Student: The target is a PilZ domain-containing protein from Desulfoluna: MTTKDRDGTVAKRAYDRKLCFFTDVDYALSEGVYSDPIRDISVGGVFIESENGPPTGERVQMLFSDYSGVDLVKLSGDVVRRGGNGFAVRFMCENTTELNKLKSYINSL

The starting nanobody, numbered sequentially like the target, is: QVQLVESGGGLVQAGDSLTLSCAASGRTFSLKEMGWFRQHPGKEREFVASISLSFDITYYADSVKGRFTISRDDVKNMVYLQMNSLKPEDTAVYYCAASSGPSSRFRASDADYWGQGTQVTVSS

Backbone model:
Amino acid sequence: MTTKDRDGTVAKRAYDRKLCFFTDVDYALSEGVYSDPIRDISVGGVFIESENGPPTGERVQMLFSDYSGVDLVKLSGDVVRRGGNGFAVRFMCENTTELNKLKSYINSL
Amino acid sequence: QVQLVESGGGLVQAGDSLTLSCAASGRTFSLKEMGWFRQHPGKEREFVASISLSFDITYYADSVKGRFTISRDDVKNMVYLQMNSLKPEDTAVYYCAASSGPSSRFRASDADYWGQGTQVTVSS
Repeated sequence: MTTKDRDGTVAKRAYDRKLCFFTDVDYALSEGVYSDPIRDISVGGVFIESENGPPTGERVQMLFSDYSGVDLVKLSGDVVRRGGNGFAVRFMCENTTELNKLKSYINSL
Repeated sequence: QVQLVESGGGLVQAGDSLTLSCAASGRTFSLKEMGWFRQHPGKEREFVASISLSFDITYYADSVKGRFTISRDDVKNMVYLQMNSLKPEDTAVYYCAASSGPSSRFRASDADYWGQGTQVTVSS
């Protein structure tokens, strides 16, 4: 059985990405706090849908809400790419506790 | 339900300082943003300062930066606005506002709760 090809990005990704359905992230920029949909997420980063995303290089604080109310995951990251209808943030996980919370959040999606 | 009550307004002279307080009561654990807006006579409410309760980050309007400081006391459920170097242009009704929505920029349209306002008058 052969699965359908994802296009041409197979060898370039460091982490498996999870497509998200109806999940938002809260994030803080220099000019304010926002809430926008997640397109996809991995342990390395997130793509956030937005028409007017921050410039590349901006530091972003993010709060990932577990709608079940169990845990909130707070992470920092840097904007590494803007394009299409959003922007990509590379996570800066500072310790094992943050990483484990992120993995648990991703698995709950 | 959240109730917001402002206090600390009054009449001061230009150059003086004044501290406004906002006491929050009710289901305050759900709040994500709190802040201050002001309304000059005959004008729309304008943003003054806010604090993100989720990220503990403060934001200020350009007209007040360097002069005003917003802070909070989570134990007392209080938010404060320290206003230094007051100018006659700061004369307005000051409103405390809060949001418990999914999170957004803290704009007047995003506020779920409002206080009744406190008058600040700065004379020459």

Tutor: All structures and binding changes here are computed, not measured, and reflect how a model rates each variant's interface.

Student: What do the nanobody mutations E33A, I57V and S104I do?

Tutor: Predicted affinity rises, and this becomes the baseline. In CDR2, V57 settles against target V33, where I57 only grazed target A28 and Q61. CDR3's I104 just brushes V33, and CDR1's A33 loses the glutamate's faint contact with it. Binder R105 gains a hydrogen bond to the target's E31 backbone, while binder Y59 loses some packing. Nonpolar company may suit V33, but no single mutation can take the credit.

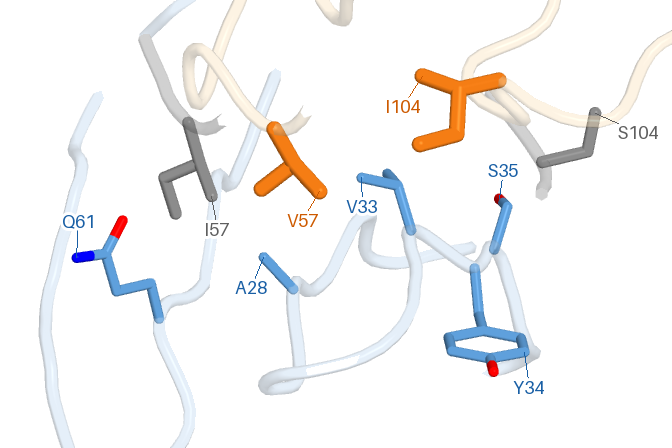
I57V and S104I near target V33 and Y34, with old side chains gray, new ones orange and target residues blue. Throughout, dashed lines are the polar contacts of just the one model drawn; some don't hold up in repeat predictions, and the text doesn't count them.

Student: What about F55H, V57I and I104V?

Tutor: They are predicted to diminish binding sharply, leaving no reliable pose. Binder F55 had covered a patch of target strands: D26, Y27, A28, V33, Q61, M62, L63 and K74. A more polar histidine may suit that surface poorly, though the other mutations could contribute.

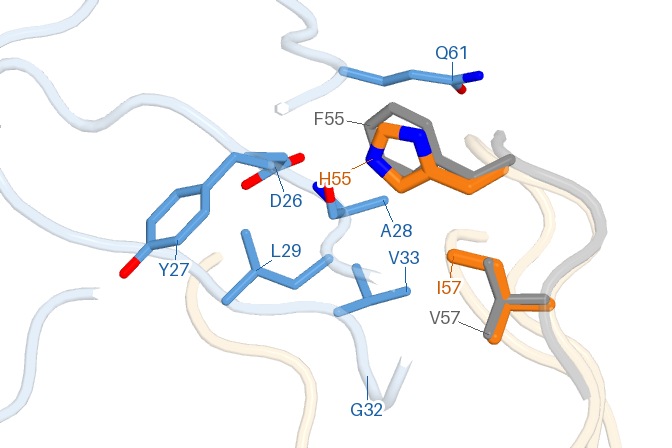
F55H and V57I overlaid on the baseline pose, near target Y27, A28 and V33.

Student: And P102V, in CDR3?

Tutor: It is predicted to boost binding, so it joins the baseline. Proline lay against target D26 and S35, whereas valine meets V33, Y34 and S35. Its branched, nonpolar side chain probably fits this strand better, even though binder F55 loses touch with target K74.

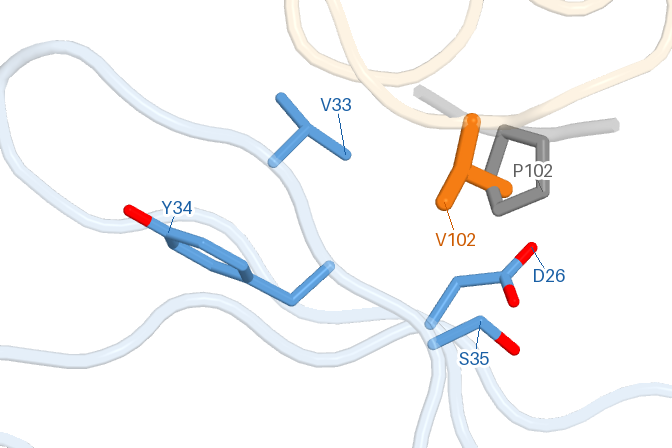
P102V beside target D26, V33, Y34 and S35.

Student: How does S54Q fare in CDR2?

Tutor: Predicted affinity falls steeply, so the baseline stands. Glutamine keeps serine's backbone hydrogen bond to target K74, adds a hydrogen bond to D26, and rests against D26 and L63. Those contacts look favorable and do not explain the loss.

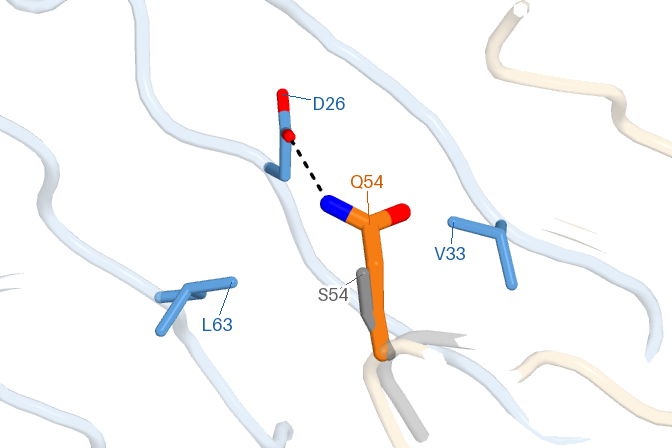
S54Q near target D26, V33 and L63.

Student: What happens with F55D?

Tutor: This mutation alone is predicted to diminish binding greatly, and no dependable pose remains. Aspartate removes the ring from target Y27, A28, M62 and L63 and brings a negative charge near target D26. Lost nonpolar packing and repulsion are both plausible causes.

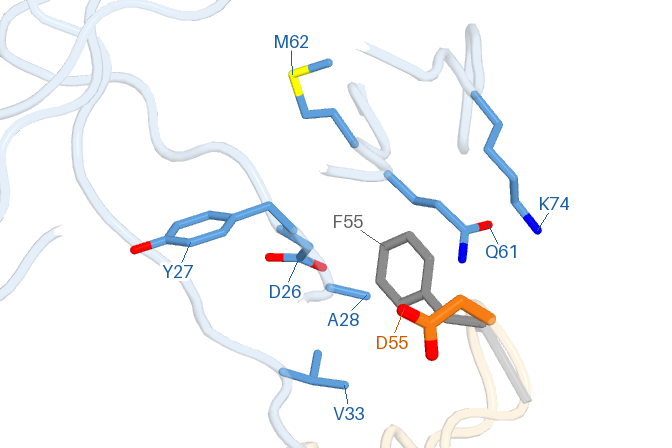
F55D overlaid on the baseline pose, near target D26, Y27, A28 and M62.

Student: Suppose F55W comes with S52D and I104V?

Tutor: Predicted affinity falls a long way, with the pose uncertain. Tryptophan stays aromatic but may be too bulky for the F55 patch. Binder S52 only skimmed target V33, and a charge there could also be costly.

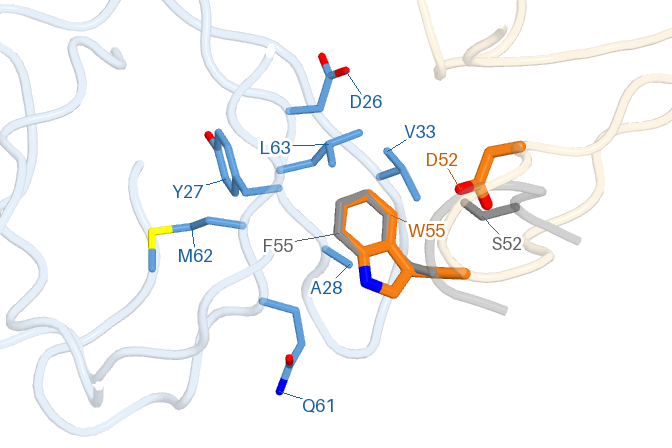
F55W and S52D near target D26, A28, V33 and L63.

Student: What of T58L, Y59F and I104F?

Tutor: The result is a large fall in predicted affinity and no trustworthy pose. Binder T58 and Y59 had no lasting target contact, and I104 only brushed target V33. A ring at 104 might crowd that strand, but the old contacts say little.

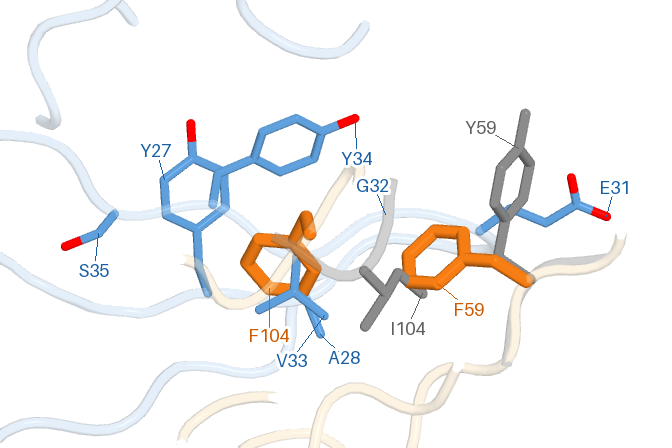
I104F and Y59F overlaid on the baseline pose, near target E31, V33 and Y34.

Student: And S54Y, F55W and Y59F together?

Tutor: Binding is predicted to diminish severely, with no convincing pose. Binder S54 bonded to target K74 through the backbone, right beside F55's patch. Enlarging both neighbors may overfill that space.

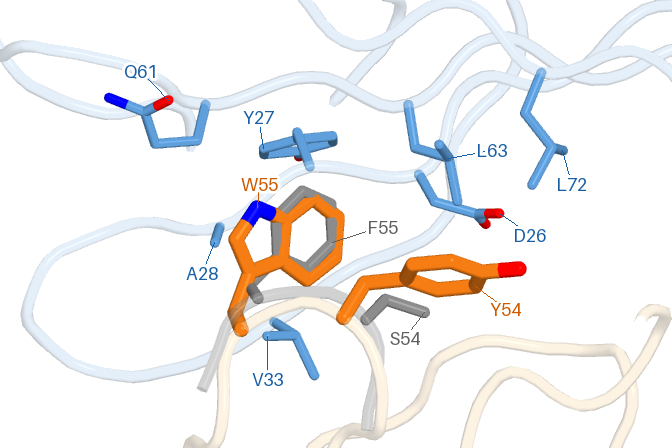
F55W and S54Y near target D26, L63 and L72.

Student: The next step combines F55I, V102S and R105K.

Tutor: Predicted affinity falls heavily, and the placement becomes unreliable. Isoleucine lacks F55's flat ring, serine offers target V33 and Y34 less nonpolar surface, and lysine may not reproduce arginine's bond to the target's E31 backbone. Any of these could matter.

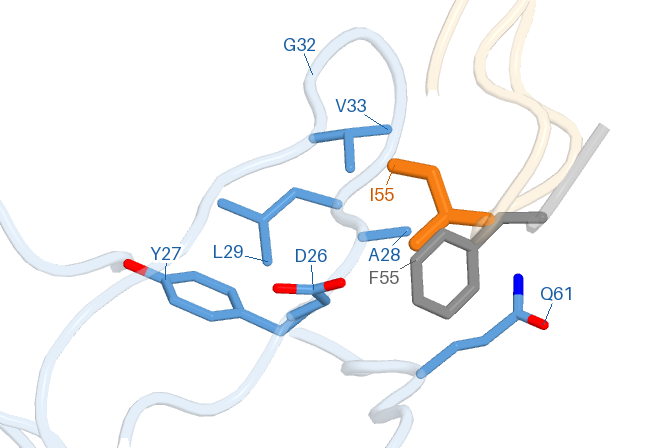
F55I overlaid on the baseline pose, near target Y27, A28 and V33.

Student: How about V102Y by itself?

Tutor: It is predicted to diminish binding drastically, leaving no credible pose. Valine sat against target V33, Y34 and S35, and that spot probably lacks room for tyrosine's long ring.

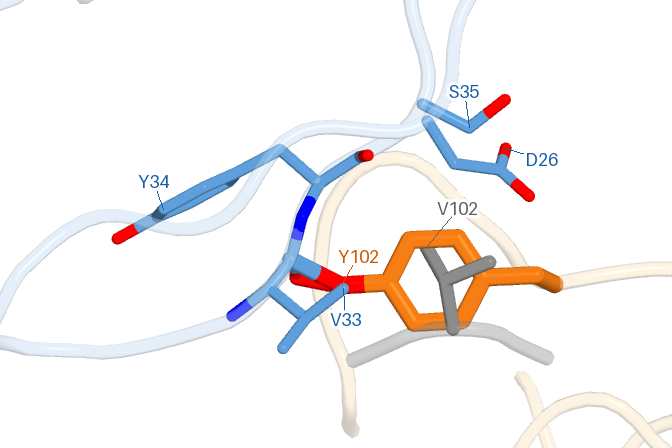
V102Y beside target D26, V33, Y34 and S35.

Student: What follows from Y59E, V102I and R105Y?

Tutor: Predicted affinity again falls far, without a settled pose. Isoleucine enlarges the residue against target Y34, tyrosine replaces the arginine that bonded to target E31, and E59 adds negative charge near an acidic surface. Their effects cannot be separated.

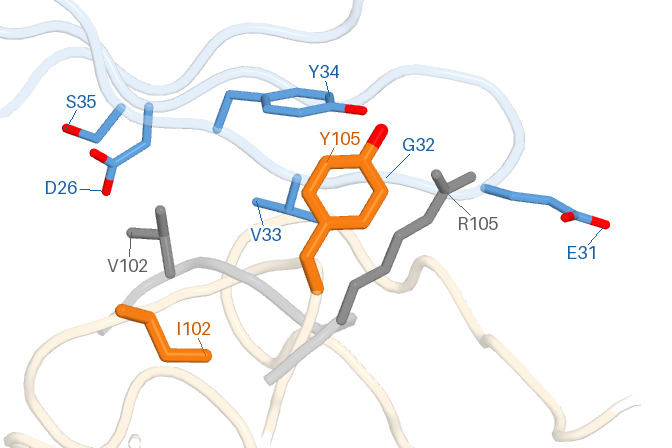
V102I and R105Y overlaid on the baseline pose, near target E31, V33 and Y34.

Student: And S30I, in CDR1?

Tutor: Predicted affinity is essentially unchanged, so the baseline keeps serine. Neither side chain makes lasting contact with the target, which probably explains the indifference, although binder F55 regains target K74.

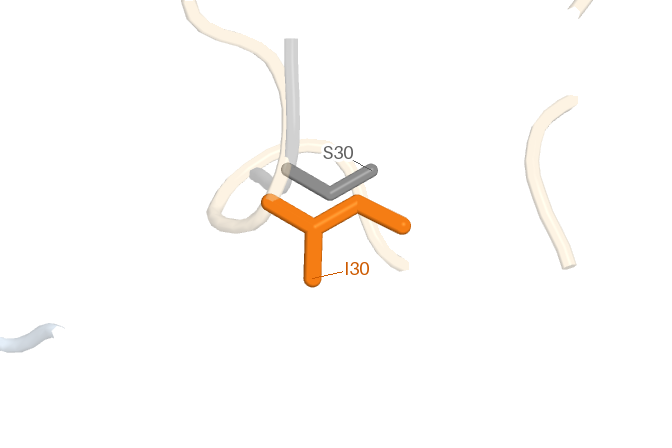
S30I, with no target residue close enough to draw.

Student: What do F29S, S54N and D56G do?

Tutor: They are predicted to diminish binding substantially. The pose shifts: binder S29 now grazes target V70 and L72, and N54 meets L63 while keeping the K74 backbone bond. G56, like the aspartate, makes no steady contact. Binder K32 and S103 gain hydrogen bonds to target S65 and D26, respectively, but V102 leaves V33, Y34 and S35. Losing that packing may outweigh the gains.

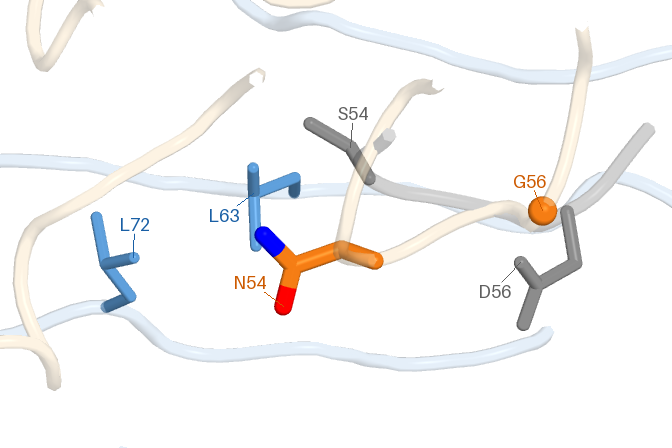
S54N and D56G near target L63 and L72.

Student: What about V57S alone?

Tutor: There is a steep fall in predicted affinity. Valine pressed against target V33, which the smaller, polar serine hardly reaches. That suggests this nonpolar contact matters.

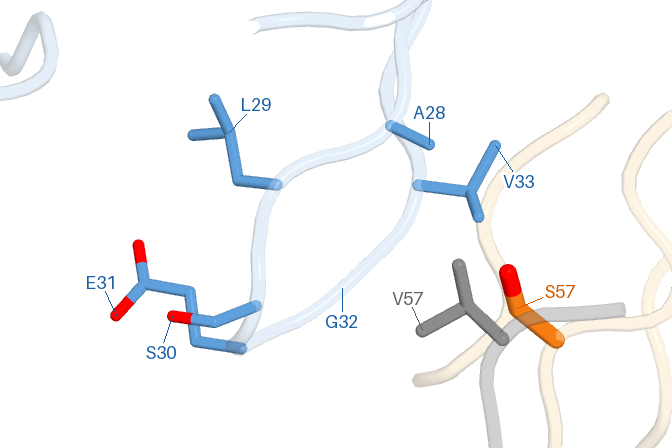
V57S near target A28, G32 and V33.

Student: And D56G with V57I and V102P?

Tutor: Predicted affinity falls sharply, and no pose is dependable. Two mutations restore starting residues in place of the valines that met target V33. Glycine could also loosen CDR2, although binder D56 had no steady target contact.

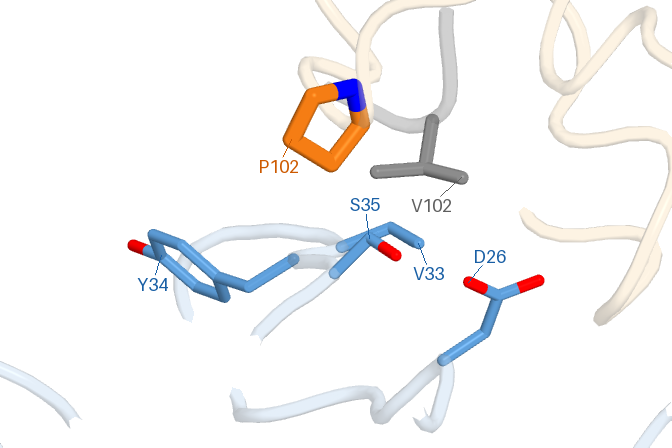
V102P beside target D26, V33, Y34 and S35.

Student: What about F29S, S54Q and A111V?

Tutor: Together they are predicted to boost binding, giving a new baseline. Binder Q54 hydrogen-bonds to target D26, rests against D26 and L63, and keeps the K74 backbone bond, while F55 regains K74. Yet Q54 made the same contacts when it fared badly alone. Binder positions 29 and 111 have no steady target contact before or after, so they may act through loop shape, but the contacts do not explain the reversal.

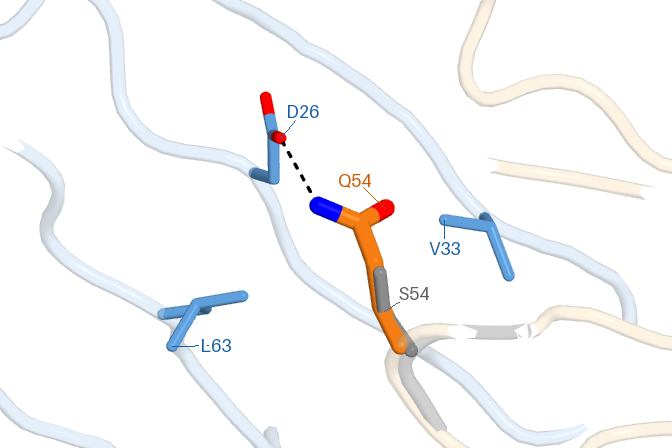
S54Q near target D26, V33 and L63.

Student: How does S52Y do?

Tutor: It is predicted to diminish binding greatly, with no reliable pose. Serine only skimmed target V33, but a light contact need not mean spare room, and tyrosine probably crowds the interface.

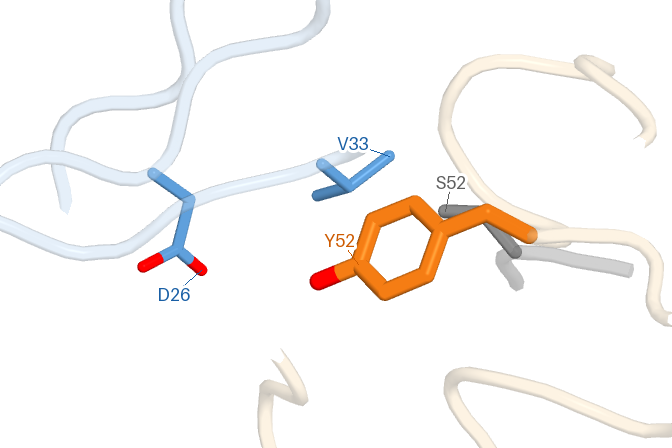
S52Y near target D26 and V33.

Student: And Q54R, I104V and R105S?

Tutor: Predicted affinity falls a long way. Binder R54 forms salt bridges with target D26 and D71 and a hydrogen bond to S65, but loses the K74 backbone bond. V104 adds a backbone bond with target V33, and binder Y59 engages target L29, E31 and G32. S105, however, gives up arginine's hold on E31. The lost contacts may matter more than the new ones.

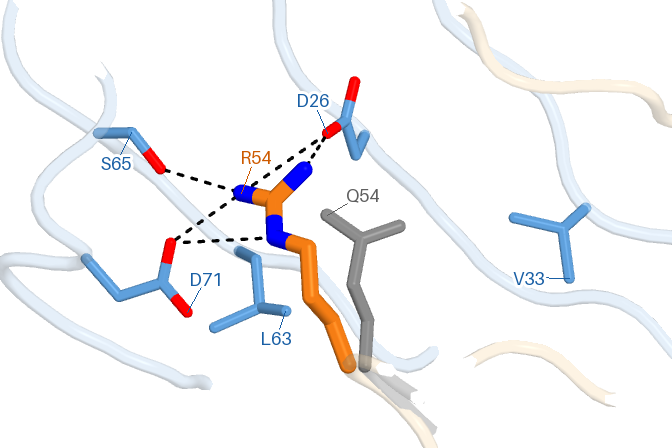
Q54R near target D26, L63, S65 and D71.

Student: What about S52M, F55G and S103R?

Tutor: Binding is predicted to diminish severely, leaving the pose uncertain. Glycine strips away the ring covering the target's Y27 and L63 patch, while methionine and arginine add bulk where serines just brushed target V33. Either change could upset the fit.

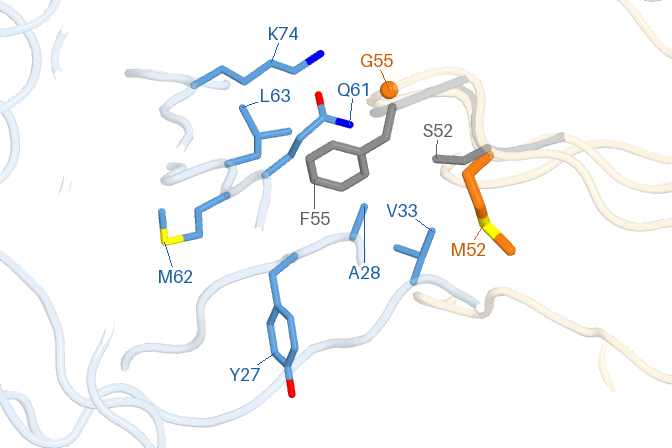
F55G and S52M overlaid on the baseline pose, near target Y27, V33 and L63.

Student: Which design is best overall?

Tutor: The baseline carrying F29S, E33A, S54Q, I57V, P102V, S104I and A111V. Its predicted affinity is far above the start's, and its interface is confidently modelled.

Its sequence is: QVQLVESGGGLVQAGDSLTLSCAASGRTSSLKAMGWFRQHPGKEREFVASISLQFDVTYYADSVKGRFTISRDDVKNMVYLQMNSLKPEDTAVYYCAASSGVSIRFRASDVDYWGQGTQVTVSS

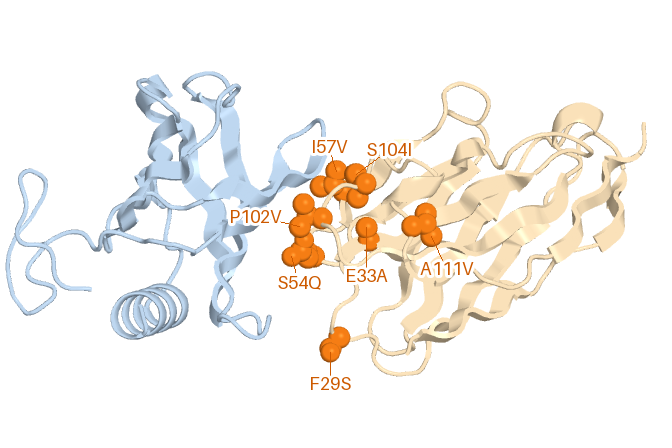
The final complex, with the target pale blue, the binder pale orange and side chains that differ from the start as orange spheres.

Student: So what does this target want from a binder?

Tutor: The predictions favor phenylalanine at binder position 55, covering the target's strands around Y27, A28, M62 and L63. Every variant replacing it fared much worse, though only aspartate was tested alone. Around target V33, Y34 and S35, they favor modest nonpolar side chains: valine at 57 and 102, with isoleucine at 104 less firmly established.

Polar contacts complete the modelled interface. Binder K32 forms a salt bridge with target D26, R105 bonds to the E31 backbone, and position 54 makes a backbone bond to K74. Glutamine there also reaches D26, but is favored only alongside F29S and A111V.

The predictions argue against tyrosine at 52 or 102, serine at 57 and aspartate at 55, and against assuming that extra hydrogen bonds or salt bridges make a better design.